Interviewer: What is the target?

Designer: It is the transcriptional repressor SdpR, from the Terrabacteria group of bacteria. The site is a largely helical surface, rich in acidic side chains, that extends onto neighbouring loops and strands.

Interviewer: The target sequence is: MATLTKDYGKYALLMKALGDETRAKIFDMLSEGEKCACNILEEFNITQPTLSYHMKILCESGLVNSRRDGVWTKYSINKESLDTIKIFFDDINMRFGK

The starting antibody Fv is: VH: QVQLKESGPGLVAPSQSLSITCTVSGFFYRPIDANWVRQPPGKGLEWLGMIGRFDKKYYNSALKSRLSISKDNSKSQVFLKMNSLHTDDTARYYCARKYNSALKYWGQGTTLTVSS VL: DIQMTQSPASLSASVGETVTITCRASGNVGNFVAWYQQKQGKSPQLLVYYASRLADGVPSRFSGSGSGTQYSLKINSLQPEDFGSYYCQHYYSGVYTFGGGTKLEIK

Here is the predicted structure of the unmutated complex.
């Protein structure tokens, strides 16, 4: 966190990206490290265009980074964005108990 | 580290059912996945099926009518059930965990003998 | 269903030789091909995934190659510990298929 000023627009964007059952599961899978689209897709009964839609939302929010590796796109968690959400909730939790 | 251990009945009569348990350790705070592979004595490897993290299942099409794979995430266990056993089902049965579209983590396997 | 035809079924070679084992797929499998080594009485061990990428800890004398329907495992400068059985495996959409295996024996 670079400032004490809260960016509610950023928080809302990050939370909306996780506000889907499929995207929440995908994000949890990435906790093990980088995964290719193929390994993500095999866990769900969805089409490749549908997965691409979900990954676009996660990547555009900043929660997930993508890179090209041969014919496959690979995805990983953006730690800075994850920490942003964590710090937001931690701050609320600390003040709530006071 | 991730470790897998198979346990099963060892000896079963023809026409009965098999139940083998794979216990996964060294894996924390997430749904488990596993693949089942068997190897008849002196023969090659045969993939049987898998269960994914979110319960999606895939089966070897030749064996699908006799197979059922399930799991219990709270116990970190995966179960293989096979009905209508034949002597040809005699094999070493492995569980394995996938990594990058391959099977990296393997148990030691457990031997099943189907005999009268 | 994709079938994997592995050849040869057995192979004799001397320490220091270079050997190549091949797998032919019945259709294009992309680069979702893996190779395994199995020593007698032991579980299989992953050598190569994605056709050409070495698994962690695998010696650089092992290499995988291929595309489309033809895939190969090459072992340069055989060592005594390399003798055993080798399997190729393809993966497609949740389904795994093994080749028939190659037994590599000391000459």
């Amino acid at each position: 966190m670079a400032t004490l000023t809260k960016d509610y627009g950023k928080y809302a964007l990050l939370m909306k990206a996780l506000g889907d059952e499929t995207r929440a599961k995908i994000f949890d899978m990435l906790s093990e490290g980088e995964k290719c689209a193929c390994n993500i897709l095999e866990e769900f009964n969805i089409t490749q265009p549908t997965l691409s839609y979900h990954m676009k939302i996660l990547c555009e929010s900043g929660l997930v980074n993508s890179r090209r590796d041969g014919v496959w796109t690979k995805y990983s968690i953006n730690k800075e964005s994850l920490d942003t959400i964590k710090i937001f909730f931690d701050d609320i939790n600390m003040r709530f108990g006071k | 580290q991730v470790q897998l251990k198979e346990s099963g009945p060892g000896l079963v009569a023809p026409s009965q059912s098999l139940s083998i348990t794979c216990t996964v350790s060294g894996f924390f705070y997430r749904p488990i996945d596993a693949n089942w592979v068997r190897q008849p004595p002196g023969k090659g490897l045969e993939w049987l099926g898998m269960i994914g993290r979110f319960d999606k299942k895939y089966y070897n099409s030749a064996l699908k009518s006799r197979l059922s794979i399930s799991k219990d995430n709270s116990k970190s266990q995966v179960f293989l059930k096979m009905n209508s056993l034949h002597t040809d089902d005699t094999a070493r049965y492995y569980c394995a965990r996938k990594y990058n579209s391959a099977l990296k983590y393997w148990g030691q396997g457990t031997t099943l003998t189907v005999s009268s | 269903d994709i079938q994997m035809t592995q050849s040869p079924a057995s192979l004799s070679a001397s320490v220091g030789e270079t050997v190549t084992i091949t797998c032919r797929a019945s259709g294009n499998v992309g680069n979702f091909v893996a190779w395994y080594q199995q020593k007698q009485g032991k579980s299989p061990q992953l050598l190569v995934y994605y056709a050409s990428r070495l698994a962690d800890g695998v010696p650089s004398r092992f290499s995988g190659s291929g595309s489309g329907t033809q895939y190969s495992l090459k072992i340069n400068s055989l060592q005594p510990e390399d003798f055993g059985s080798y399997y190729c495996q393809h993966y497609y959409s949740g389904v795994y298929t093994f080749g028939g295996g190659t037994k590599l024996e000391i000459k």

How should we read the results?

Designer: All structures and binding effects here are computed, not measured. Numbering runs sequentially along each chain, and each step is compared with the reference, the best design so far.

Interviewer: We begin with light-chain S93N. What does Ser93 touch?

Designer: It sits in CDR-L3 with no steady target contact. Predicted affinity is essentially unchanged, so the starting design remains the reference. Asparagine finds no partner either, which probably explains the indifference.

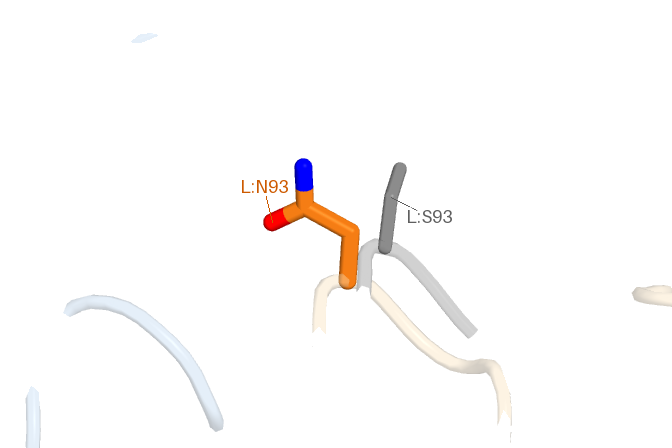
Light-chain S93N has no target residue near enough to draw; close-ups show old side chains in gray, new ones in orange and target residues in blue. These views use one predicted model apiece and draw its polar contacts as dashes; a bond that most other predictions lack is treated as absent in the text.

Interviewer: What about heavy-chain K98N?

Designer: Lys98, in CDR-H3, lies against the target's Glu42 and forms salt bridges with both Glu42 and Glu43. Predicted affinity falls sharply, and the model cannot place the antibody reliably. A short, neutral amide presumably lacks the reach and charge to serve this acidic pair.

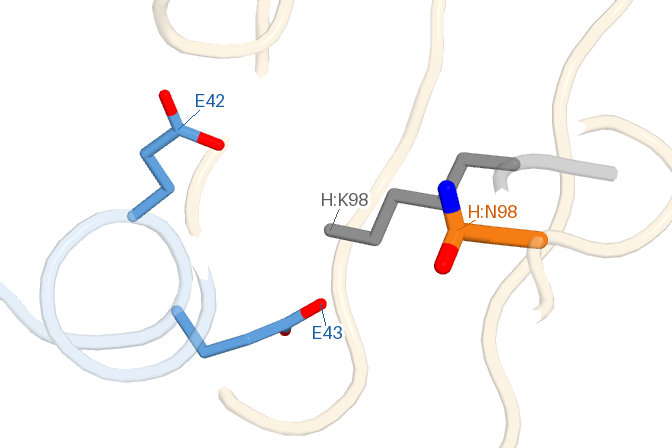
Heavy-chain K98N with the target's Glu42 and Glu43.

Interviewer: And heavy-chain S101L, in the same loop?

Designer: Ser101 hydrogen-bonds to the target's Asn39. The substitution brings a large fall in predicted affinity, with no dependable binding pose. Leucine has no hydroxyl and is much bulkier, so it may both lose the bond and crowd the site.

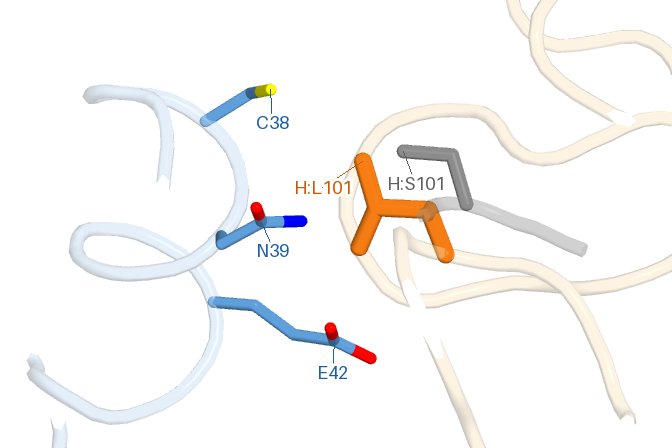
Heavy-chain S101L with the target's Cys38, Asn39 and Glu42.

Interviewer: How does heavy-chain K98H fare?

Designer: This again replaces the lysine bridging the target's Glu42 and Glu43. Predicted affinity falls steeply, and the pose is uncertain. Histidine is shorter and mostly uncharged at neutral pH, so it is probably a poor stand-in. We keep lysine.

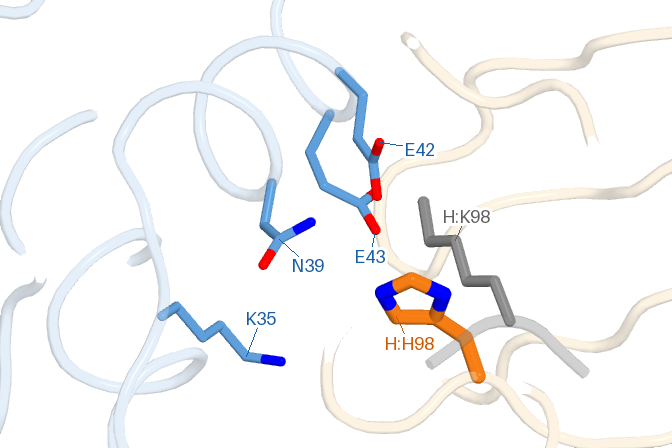
Heavy-chain K98H with the target's Lys35, Asn39, Glu42 and Glu43.

Interviewer: Next is heavy-chain N100D + heavy-chain S101T + light-chain F32L. What do the old residues do?

Designer: Asn100 grazes the target's Asn39, Ser101 hydrogen-bonds to it, and Phe32, in CDR-L1, rests on the target's Cys38 and Trp72. Predicted affinity rises, and all three substitutions enter the reference.

Asp100 forms a salt bridge with the target's Lys74. Thr101 only brushes Cys36, Cys38 and Asn39, while Leu32 keeps the Trp72 contact. Light-chain Asn31 gains a hydrogen bond to Trp72, and light-chain Tyr50 loses one to Asn39. The new charge pair is a plausible contributor, but no single substitution can take the credit.

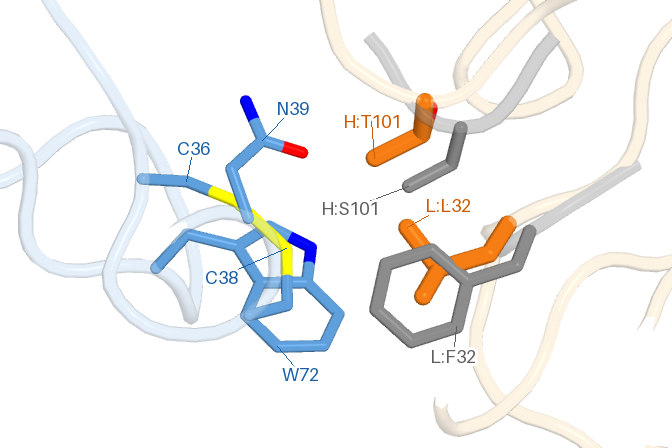
Light-chain F32L + heavy-chain S101T with the target's Cys36, Cys38, Asn39 and Trp72.

Interviewer: What happens with heavy-chain D33E?

Designer: Asp33, in CDR-H1, has no lasting contact with the target. Predicted affinity rises, so Glu33 is carried forward. It has no steady partner either. Meanwhile heavy-chain Phe54 loses the target's Met29, and heavy-chain Lys98 keeps only its salt bridge to Glu42. These contacts do not explain the gain.

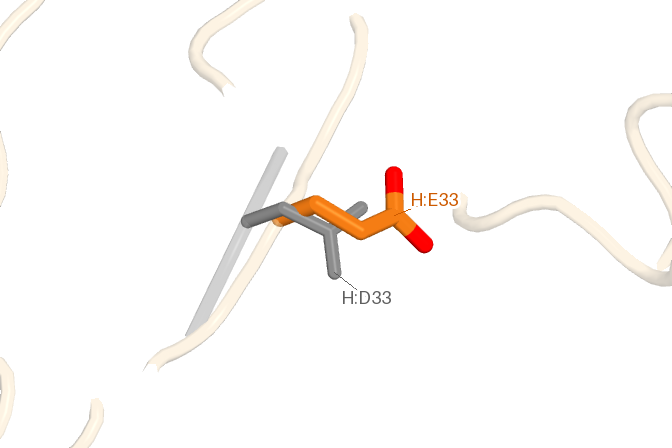
Heavy-chain D33E, with no target residue close enough to draw.

Interviewer: Now take heavy-chain F54R + heavy-chain K98R + light-chain L32N.

Designer: Phe54, in CDR-H2, lies against the target's Lys25 and Phe44, Lys98 pairs with Glu42, and Leu32 touches Trp72. Predicted affinity falls a long way, and no trustworthy pose emerges. Two hydrophobic contacts give way to polar groups, and Arg54 might repel Lys25. Arg98 preserves the charge, but its own effect cannot be separated out.

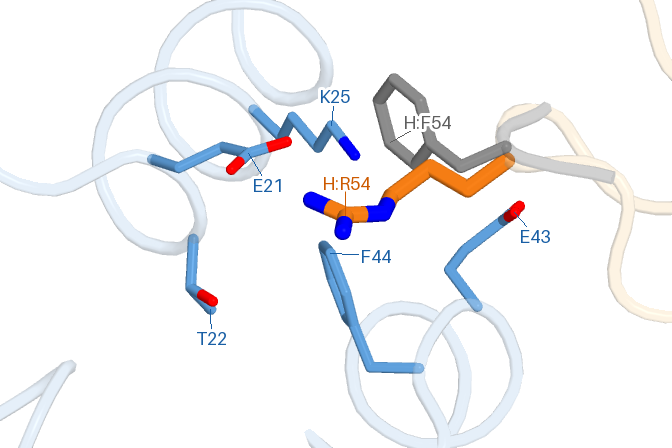
Heavy-chain F54R, with the variant laid onto the earlier design's pose, beside the target's Glu21, Thr22, Lys25, Glu43 and Phe44.

Interviewer: What about heavy-chain K56V?

Designer: Lys56, also in CDR-H2, runs along the target's Glu43 and Phe44 and hydrogen-bonds to the Phe44 backbone. With valine, predicted affinity falls, so lysine stays. Only the Glu43 contact survives, probably because valine is too short to follow the surface and has no side-chain donor.

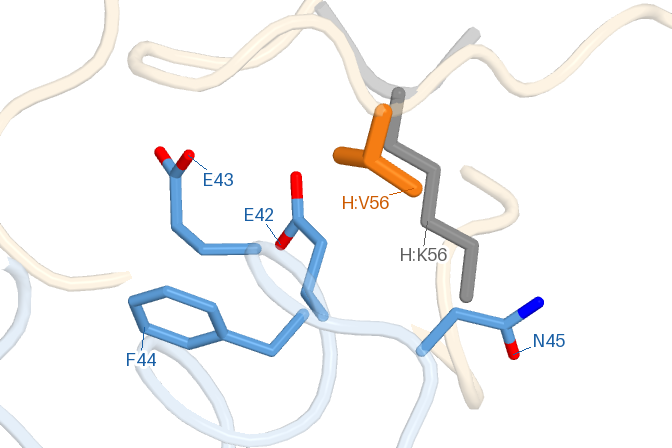
Heavy-chain K56V with the target's Glu42, Glu43, Phe44 and Asn45.

Interviewer: And heavy-chain D100R + light-chain N31F + light-chain L32K?

Designer: Asp100 pairs with the target's Lys74, and its backbone hydrogen-bonds to Asn39. Asn31 and Leu32 both engage the target's Trp72. The result is a large fall in predicted affinity.

The antibody shifts, and none of the new residues holds a steady contact. Light-chain Arg53 loses its salt bridge to the target's Asp69, and new contacts elsewhere, including heavy-chain Arg30 with Glu32, evidently do not compensate. Reversing the charge facing Lys74 and disturbing the Trp72 contacts could both contribute.

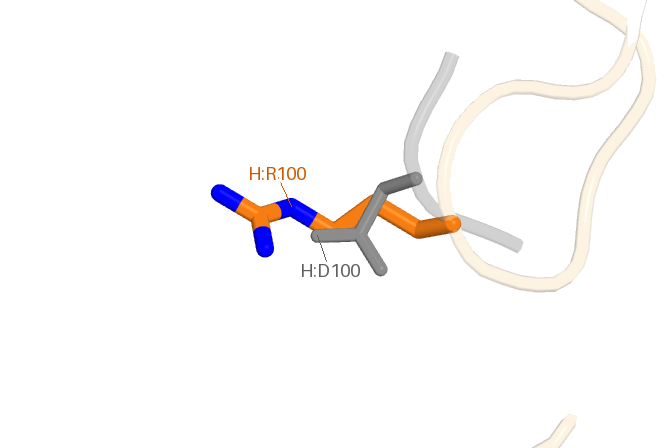
Heavy-chain D100R, with the old binder laid onto the new pose and no target residue near enough to draw.

Interviewer: What does heavy-chain R53F replace?

Designer: This CDR-H2 arginine lies against the target's Met29, Glu32 and Glu43. It forms salt bridges with both glutamates and a backbone hydrogen bond to Glu43, though it sits near the like-charged Lys35. Predicted affinity falls heavily.

Phenylalanine retains the packing and the backbone bond but cannot form salt bridges. Heavy-chain Arg97 picks up Glu32, while heavy-chain Lys56 and light-chain Leu32 lose packing. Filling the space seems insufficient without the positive charge.

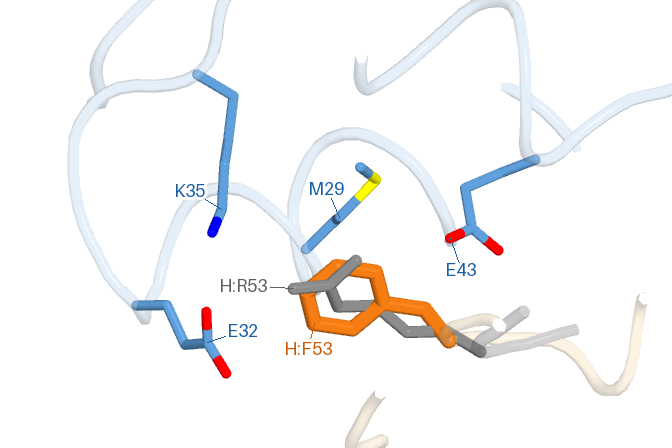
Heavy-chain R53F with the target's Met29, Glu32, Lys35 and Glu43.

Interviewer: Next door is heavy-chain F54L.

Designer: Phe54 rests on the target's Lys25 and Phe44. Here predicted affinity falls sharply. Yet leucine touches both and adds Glu43, while heavy-chain Lys56 and Lys98 also gain contacts, so the contacts do not account for the loss. Perhaps a flat aromatic ring fits against Phe44 better than a branched chain does.

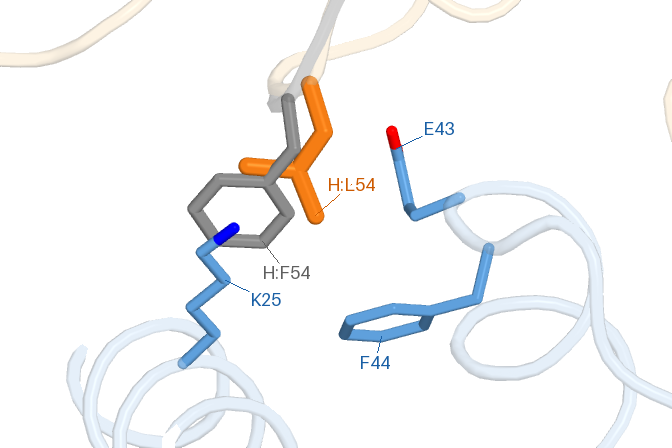
Heavy-chain F54L with the target's Lys25, Glu43 and Phe44.

Interviewer: How about heavy-chain R53N?

Designer: The arginine it replaces bridges the target's Glu32 and Glu43 and touches Met29. Again there is a large fall in predicted affinity. Of those partners, asparagine keeps only Glu43, through packing and the backbone bond. Both an aromatic and a small polar replacement lose the salt bridges, suggesting that this position needs a long, positive side chain.

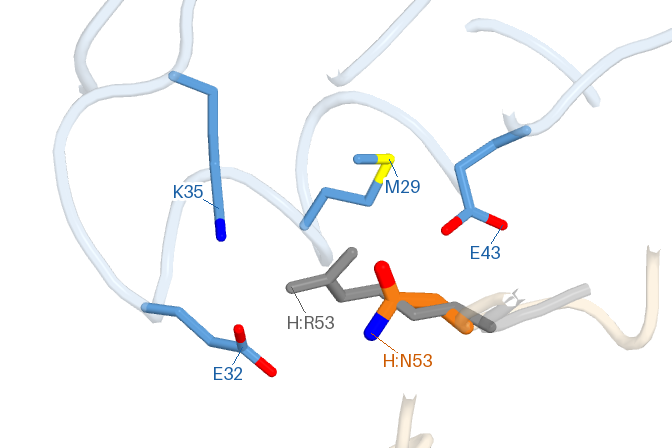
Heavy-chain R53N with the target's Met29, Glu32, Lys35 and Glu43.

Interviewer: What does light-chain G94T do?

Designer: Gly94, in CDR-L3, just brushes the target's Glu42. Predicted affinity holds about level, and the reference keeps glycine. Threonine settles against Glu42 and heavy-chain Lys56 gains contact with Asn45, but light-chain Tyr91 stops packing against Glu42. It looks like an even trade.

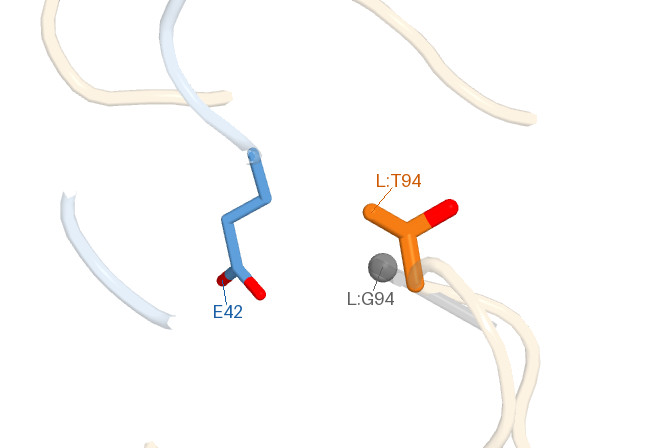
Light-chain G94T with the target's Glu42.

Interviewer: And heavy-chain P31L?

Designer: Pro31, in CDR-H1, makes only glancing contact with the target's Asp28. Predicted affinity rises, making this the new reference. Leucine lies against both Asp28 and Met29. Its longer nonpolar side chain probably covers helix surface that proline cannot reach, and methionine is a natural partner for it.

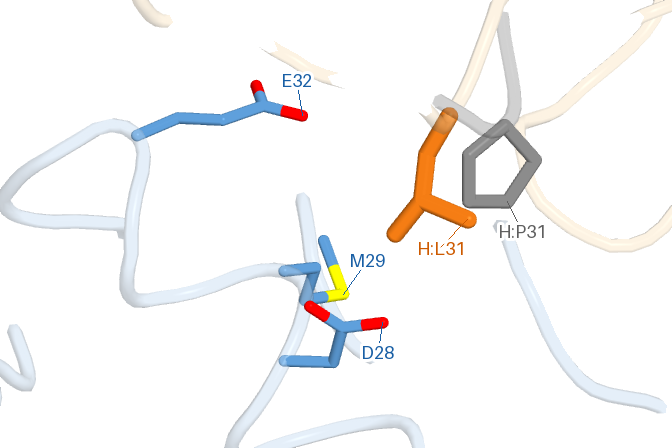
Heavy-chain P31L with the target's Asp28, Met29 and Glu32.

Interviewer: Consider heavy-chain R30N + heavy-chain K56Y + light-chain Y50V.

Designer: Arg30 has no steady partner. Lys56 lies along the target's Glu43, Phe44 and Asn45, hydrogen-bonding to the latter two. Tyr50, in CDR-L2, rests on the target's Trp72 and Lys74 and hydrogen-bonds to Lys74. Together the substitutions make predicted affinity fall steeply.

Tyr56 retains only Asn45, and neither Asn30 nor Val50 has a steady contact. Heavy-chain Leu31 also loses Met29, and light-chain Asn31 loses its bond to Trp72. Both chains probably lose support, though the blame cannot be apportioned.

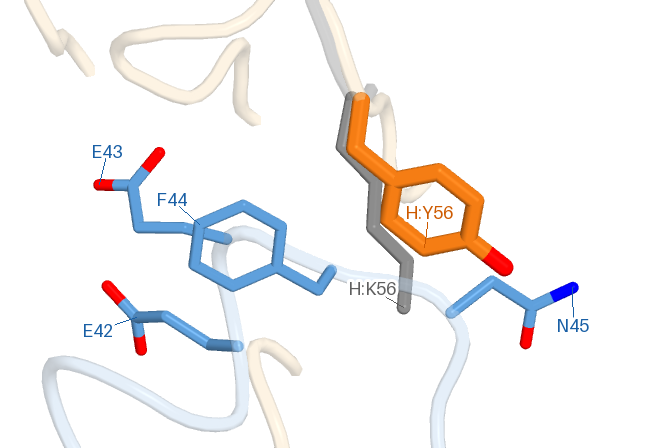
Heavy-chain K56Y with the target's Glu42, Glu43, Phe44 and Asn45.

Interviewer: Which design comes out best overall?

Designer: The one carrying heavy-chain P31L + D33E + N100D + S101T and light-chain F32L. Its predicted affinity is far above the start's, and its interface is modelled with confidence.

Its sequence is: VH: QVQLKESGPGLVAPSQSLSITCTVSGFFYRLIEANWVRQPPGKGLEWLGMIGRFDKKYYNSALKSRLSISKDNSKSQVFLKMNSLHTDDTARYYCARKYDTALKYWGQGTTLTVSS VL: DIQMTQSPASLSASVGETVTITCRASGNVGNLVAWYQQKQGKSPQLLVYYASRLADGVPSRFSGSGSGTQYSLKINSLQPEDFGSYYCQHYYSGVYTFGGGTKLEIK

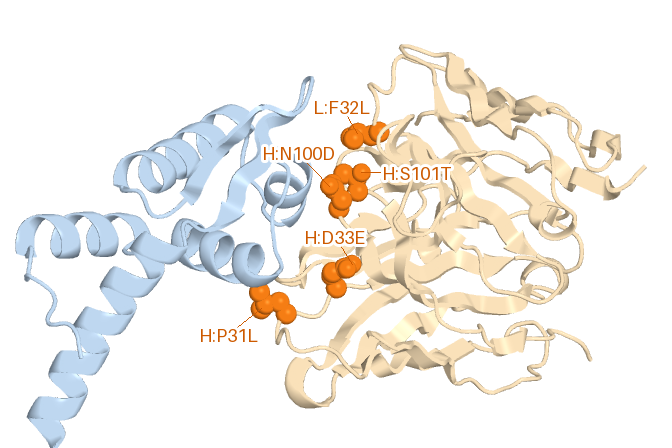
The final complex, with the target pale blue, the binder pale orange and side chains that differ from the start as orange spheres.

Interviewer: So what does this target want from a binder?

Designer: The predictions favor long, positive side chains facing its glutamates: heavy-chain Arg53 for Glu32 and Glu43, and heavy-chain Lys98 for Glu42. Heavy-chain Lys56 supplies reach and hydrogen bonds along the target's Glu43 to Asn45. They also favor an aromatic ring at heavy-chain 54, against Phe44, and leucine at heavy-chain 31, against Met29. Heavy-chain Glu33 is preferred for reasons that remain unclear.

Around the target's Trp72 and Lys74, the favored combination is heavy-chain Asp100 with light-chain Asn31, Leu32 and Tyr50, although these substitutions are only ever assessed in groups. The predictions argue against neutralizing heavy-chain 53 or 98, shortening heavy-chain 56, putting leucine at heavy-chain 54 or 101, or stripping the contacts around Trp72 and Lys74.